Client: A tryptophan sits on one of the helices of this target, DivIVA, a cell division protein from Sphaerisporangium. I want to understand how a nanobody fits around it.
The target sequence: MTRADHRQDVKDALWEVQALKRELAEVRREVGQLRKRVESAAAAPVKATDPALGAKVAETHRLASETASAVDHLLQADVLLWQAVEEIREGDRPAADGPAPRGDA
The starting nanobody: QVQLQESGGGLVQAGGSLRLSCAASGSTSSIDVMGWYRQAPGKEREQVAGINRFGITYYADSVKGRFTISRDNDTVYLQMNSLKPEDTAVYYCAAEVETDDPYDFLITYWGQGTQVTVSS

Predicted complex (target, then binder):
């Protein structure tokens, strides 16, 4: 595996993370909508002793918490990938006042 | 809010070239990624190319070596060479913005689309 192939793999991973951010954003929007509908149903002045509704409220809160954690981990992975890209780019830059180094391993 | 305006589509013979442009306006300083998607009749929309704010590019395998994405400030371009009939689709410009809303943390803005037709 060449140095150019390694750098390309890091760039490919960056774009895979971006695709995952798109998918997770759709899931988060759907969880947010579900959370609002469940909270509206739980607030209704009706037969307040429906135990199935209480379980649904708890499940919805758990899913919202778990997907929020997934967003946090994904954004942290994105930051780490950007740092790796910058370290590769900085390693390839020629010295400001000198001739460019020969680029090989 | 971000508005996107595509241009440059049309009819071209196989082997020909087209250059698409997409100008962004509105709150453009917050755009993290711009790119191009396409949708042929009866198919799902697919990402063709993307470019982030640092100039790092993405290409779908089906267009690598033939298409080139570039960005000049708030305008993104897609140079399409060696066009094939299977490239026929509506091409959409997209801009992606990260937000602080945990339930809407990535917003995608879309253009109206521009038709590209490649005749054999």
């Amino acid at each position: 595996m060449t140095r150019a192939d390694h750098r390309q793999d890091v760039k490919d991973a960056l774009w895979e993370v971006q695709a995952l951010k798109r998918e997770l954003a759709e899931v988060r929007r759907e969880v947010g909508q579900l959370r609002k509908r469940v909270e509206s149903a739980a607030a209704a002045p009706v037969k307040a002793t429906d135990p199935a509704l209480g379980a649904k409220v708890a499940e919805t809160h758990r899913l919202a918490s778990e997907t929020a954690s997934a967003v946090d981990h994904l954004l942290q992975a994105d930051v780490l990938l950007w740092q790796a890209v910058e370290e590769i780019r900085e390693g390839d830059r020629p010295a400001a006042d000198g001739p460019a180094p020969r680029g090989d391993a | 809010q971000v508005q996107l305006q595509e241009s440059g589509g049309g009819l071209v013979q196989a082997g020909g070239s087209l250059r698409l442009s997409c100008a962004a306006s509105g709150s453009t300083s917050s755009i993290d990624v711009m790119g191009w998607y396409r949708q042929a009749p009866g198919k799902e929309r697919e990402q063709v190319a993307g470019i982030n704010r640092f100039g790092i590019t993405y290409y779908a395998d089906s267009v690598k070596g033939r298409f080139t994405i570039s960005r000049d400030n708030d305008t993104v371009y897609l140079q399409m060479n060696s066009l094939k009939p299977e490239d026929t689709a509506v091409y959409y410009c997209a801009a992606e913005v990260e937000t602080d809303d945990p339930y809407d943390f990535l917003i995608t803005y879309w253009g109206q689309g521009t038709q590209v037709t490649v005749s054999s």

Consultant: That is target W15. Nothing here is assayed: the structures and every effect on binding are a model's predictions. Numbering runs sequentially along each chain, without an antibody scheme. The binder's CDR2 covers target W15 and W82, while CDR3 follows the helix from Q18 to R35, a stretch rich in arginine. Each round mutates the template, meaning the best design so far.

Client: The first round is F54Y, in CDR2, where the phenylalanine rests against target W82. What happens?

Consultant: The modelled interface is essentially unchanged, so the starting design remains the template. Tyrosine keeps the W82 contact, and its hydroxyl appears to find no partner.

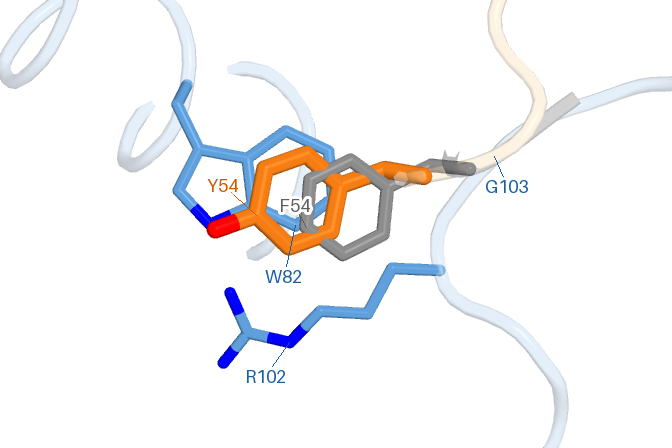
F54Y beside target W82, with the old side chain in gray, the new one in orange and target residues in blue. Dashes in these pictures mark polar contacts in a single prediction; only those that persist from model to model count as bonds in the text.

Client: What about P102S/L106F in CDR3? The backbone of P102 hydrogen-bonds to target R28. L106 lies against target K21 and R22, and its backbone bonds to R29.

Consultant: The modelled interface deteriorates sharply, leaving no reliable placement for the binder. Losing proline may loosen the loop, or phenylalanine may fit poorly where leucine sat; the pair cannot tell us which.

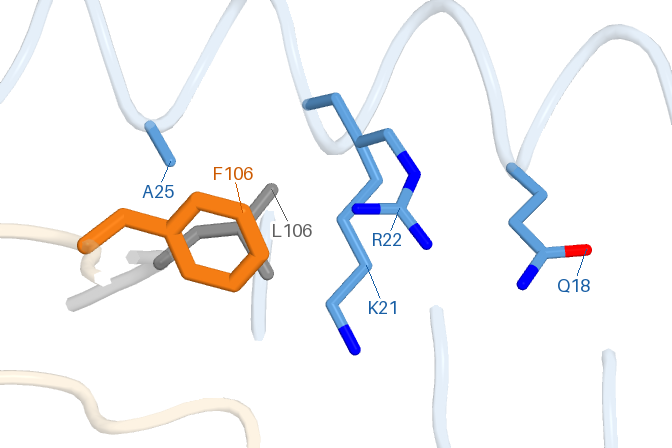
L106F with target Q18, K21, R22 and A25.

Client: And G50E? That CDR2 glycine only grazes target W15.

Consultant: On balance the modelled interface holds level, and the template stays. Glutamate meets W15 and forms a salt bridge with target R22. However, binder Y37 loses its hydrogen bond to R22, F105 loses contact with target K21, and binder D32 comes near the similarly charged target D78. Gains and losses probably cancel.

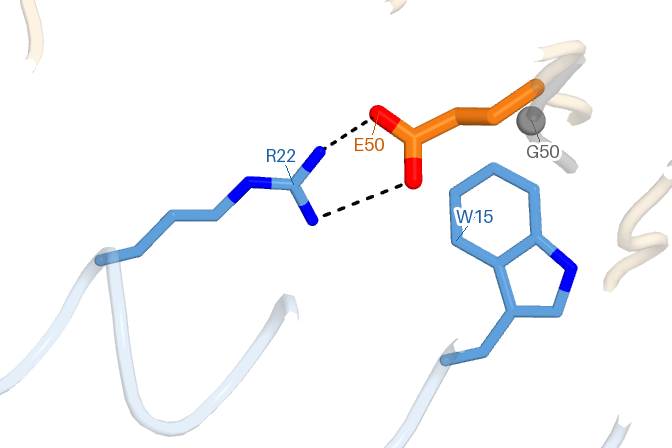
G50E with target W15 and R22.

Client: Its neighbour I51 also just brushes target W15. How does I51N fare?

Consultant: It leaves the modelled interface much as it was and is not kept. Asparagine is equally peripheral to W15, which suggests that this side chain contributes little to the contact.

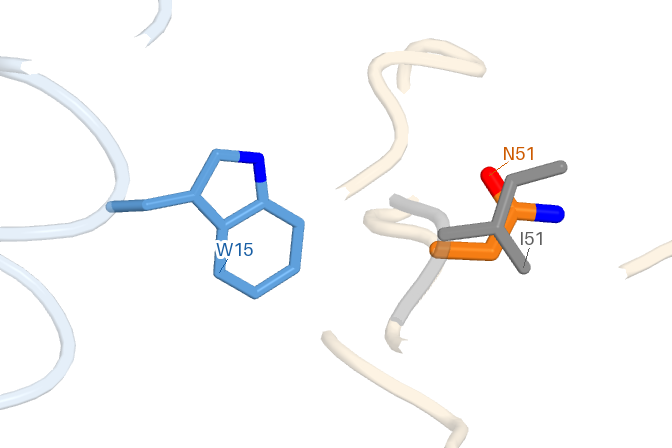
I51N near target W15.

Client: Next is I56A. This CDR2 isoleucine contacts target K11 and W82.

Consultant: A large deterioration of the modelled interface follows, with no dependable binding arrangement. Alanine is presumably too short to fill the space between the lysine's hydrocarbon stem and the tryptophan ring.

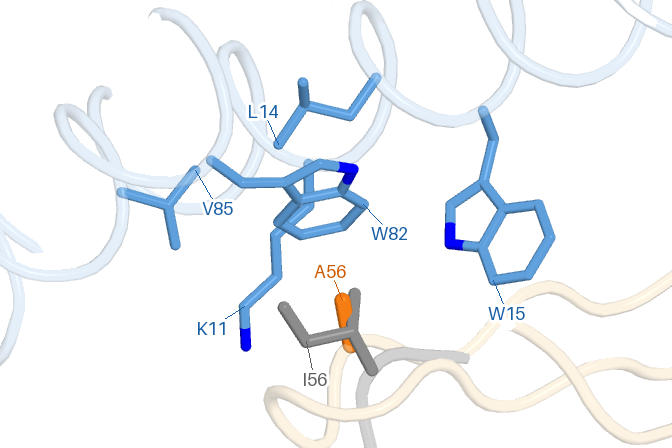
I56A among target K11, L14, W15, W82 and V85.

Client: What does T57N/L106Y do? T57, in CDR2, makes a backbone hydrogen bond to target W15, and L106 is the leucine against K21 and R22.

Consultant: The modelled interface deteriorates badly, and the binder's position becomes uncertain. Asparagine could in principle keep a backbone bond, and both variants with an aromatic ring at 106 fare poorly, so I suspect the leucine's replacement. Neither isolates it, though.

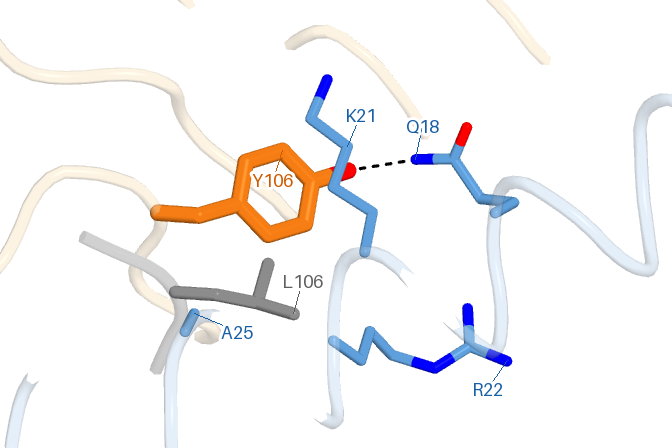
L106Y with target Q18, K21, R22 and A25.

Client: Back at the glycine skimming target W15, what comes of G50R?

Consultant: Here the modelled interface deteriorates severely, and no convincing complex emerges. Glutamate at this position reaches target R22, so arginine would probably bring a long, positively charged side chain up against another.

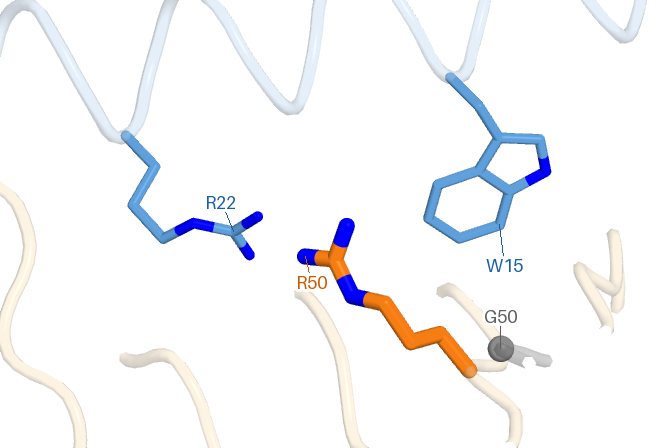
G50R with target W15 and R22.

Client: Then L106A by itself, shortening the side chain that meets target K21 and R22?

Consultant: That one mutation makes the modelled interface deteriorate greatly, with no trustworthy placement. Leucine likely covers the nonpolar stems of those residues in a way alanine cannot. Taken with the aromatic variants, this suggests a need for a particular size and shape.

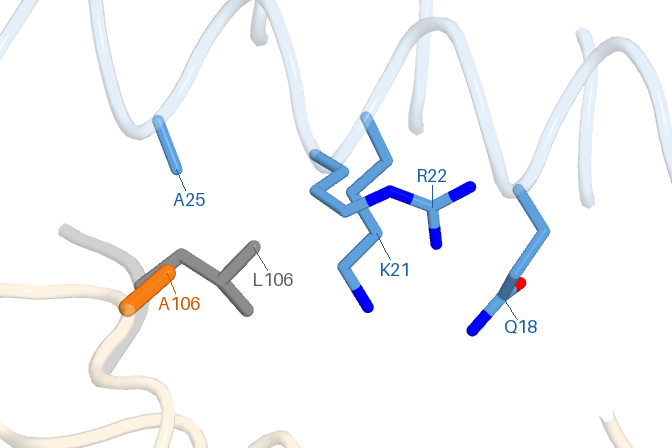
L106A with target Q18, K21, R22 and A25.

Client: Now F54D/E96D. F54 leans on target W82. E96, in CDR3, hydrogen-bonds to target Q18 and both lies against R22 and forms a salt bridge with it.

Consultant: The modelled interface deteriorates, though the binder still finds its site. D54 gives up the W82 contact and sits near target E86, acid beside acid. D96 retains the hydrogen bond and salt bridge but loses the close packing with R22. Either change could be responsible.

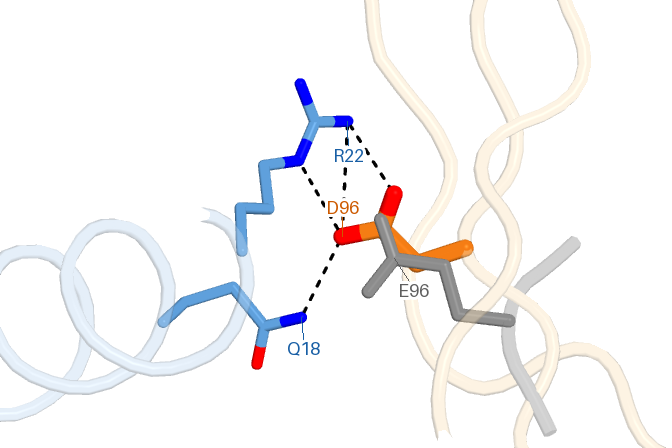
E96D with target Q18 and R22.

Client: How about G50D/I51L, at the two positions on the fringe of target W15?

Consultant: There is no real shift in the modelled interface, so we still have the starting template. D50 contacts W15 and pairs with target R22, binder I56 also reaches W15, and L51 stays marginal. As with glutamate, an added salt bridge brings no net benefit, perhaps because binder E96 already pairs with R22.

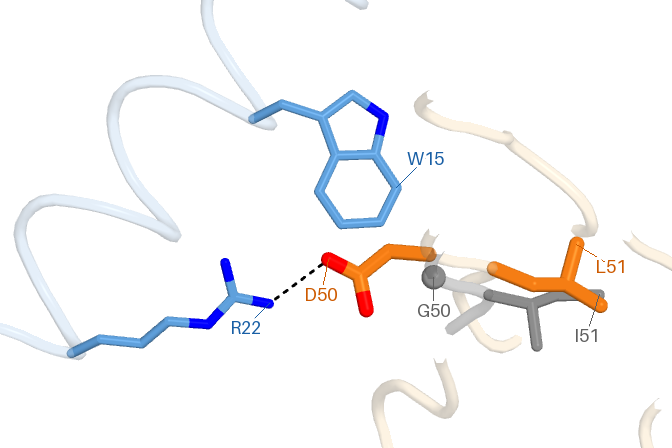
G50D/I51L with target W15 and R22.

Client: And G50S/N52A? G50 hardly reaches target W15, while N52, also in CDR2, touches both W15 and W82.

Consultant: With this pair the modelled interface improves, and it becomes the template. S50 rests against W15, and A52 still touches both tryptophans. Binder R53 now meets target W82, and F54 extends to V85 and R89, although binder V33 loses target Q18. Small side chains may let CDR2 settle closer to the rings, but neither mutation can be credited alone.

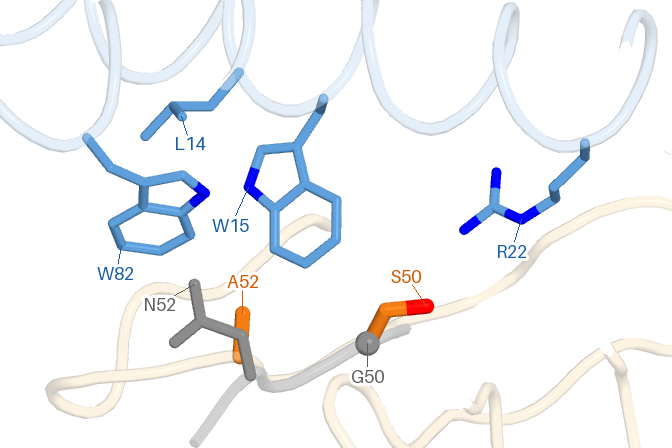
G50S/N52A with target L14, W15, R22 and W82.

Client: On that template, what about I56Y/E96Q? I56 now contacts target K11, W15, W82 and V85, and E96 still engages Q18 and R22.

Consultant: The modelled interface deteriorates drastically, and the binder has no well-defined position. Tyrosine may be too bulky for the isoleucine's niche, while glutamine lacks the charge for a salt bridge with R22. The two effects cannot be separated.

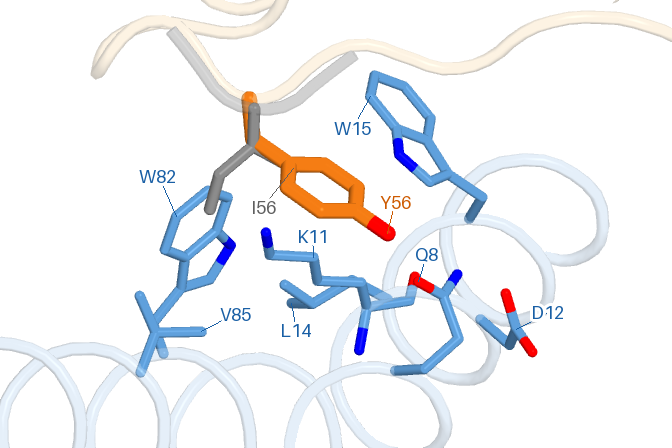
I56Y, laid onto the earlier design's pose, with target K11, W15, W82 and V85.

Client: D104S changes a CDR3 aspartate that forms a salt bridge with target R29. What is the result?

Consultant: It is a steep deterioration of the modelled interface, with no credible docking. Serine is polar but uncharged, so the likely explanation is that the charge pair helps hold CDR3 to this basic stretch of helix.

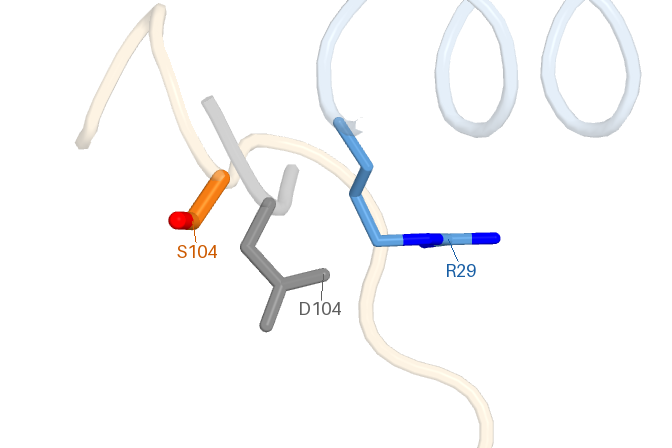
D104S with target R29.

Client: What of F54D alone? In this template the ring touches target W82, V85, E86 and R89.

Consultant: The modelled interface deteriorates heavily, and the complex is no longer predicted with confidence. Aspartate removes the aromatic surface and would probably repel E86, consistent with where it sits in the earlier F54D/E96D variant.

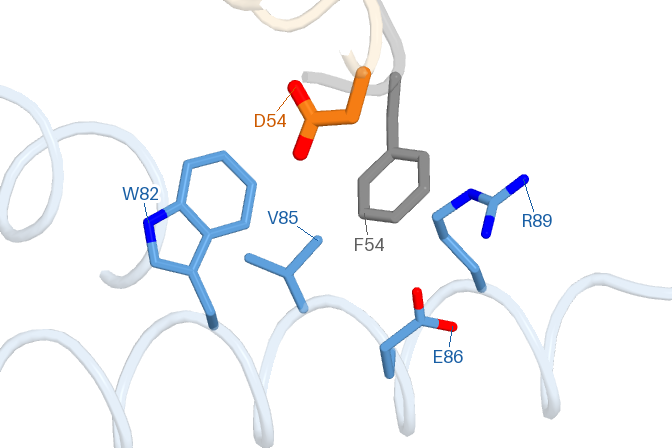
F54D, laid onto the earlier design's pose, with target W82, V85, E86 and R89.

Client: And F54Y, replacing that same ring against target W82, V85, E86 and R89?

Consultant: The modelled interface improves, and the mutation joins the template. Tyrosine preserves those contacts and adds a hydrogen bond to E86, while binder F105 gains target L75. The same mutation makes no difference in the first round, so G50S/N52A seems to position the ring where its hydroxyl is useful.

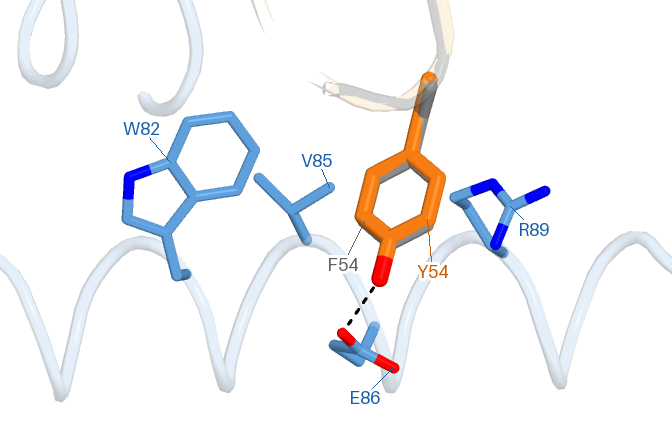
F54Y with target W82, V85, E86 and R89.

Client: What happens with L106T, at the leucine that lies along target K21 and R22 and bonds through its backbone to R29?

Consultant: Marked deterioration of the modelled interface results, and the binder cannot be placed reliably. Threonine is shorter, more polar and branched nearer the backbone, so it probably cannot reproduce leucine's fit.

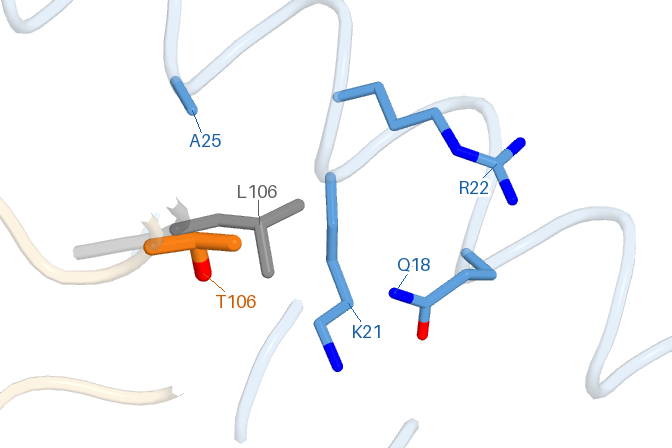
L106T, laid onto the earlier design's pose, with target Q18, K21, R22 and A25.

Client: Which design comes out best overall?

Consultant: The one carrying G50S/N52A/F54Y. Its modelled interface improves greatly over the start, although the prediction is only moderately confident and real binding is unknown.
Its sequence: QVQLQESGGGLVQAGGSLRLSCAASGSTSSIDVMGWYRQAPGKEREQVASIARYGITYYADSVKGRFTISRDNDTVYLQMNSLKPEDTAVYYCAAEVETDDPYDFLITYWGQGTQVTVSS

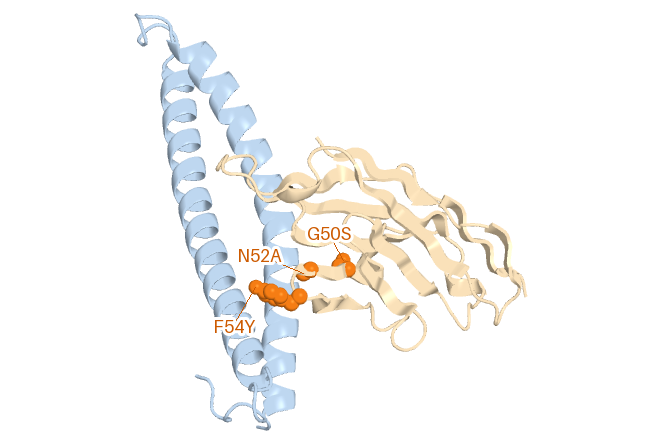
The final complex, with the target in pale blue, the binder in pale orange and the side chains that differ from the start as orange spheres.

Client: So what does this target want from a binder?

Consultant: Around target W15 and W82, the predictions favor a close-fitting CDR2: small S50 and A52 together, isoleucine at 56, and an aromatic ring at 54, preferably tyrosine once it can reach target E86. Position 51 tolerates the changes tried.

Along the basic helix, they favor acids paired with arginines, binder D104 with target R29 and E96 with R22, though E96 is never changed alone. They also favor leucine at 106, against target K21 and R22. Binder Y103 and F105 make broad contacts there too, but no round tests them.

Extra acids at 50 bring no predicted gain. The changes to avoid are arginine at 50, aspartate at 54, alanine at 56, losing the charge at 104 and shortening L106. Aromatic rings at 56 or 106 are also suspect, though that evidence comes only from paired mutations.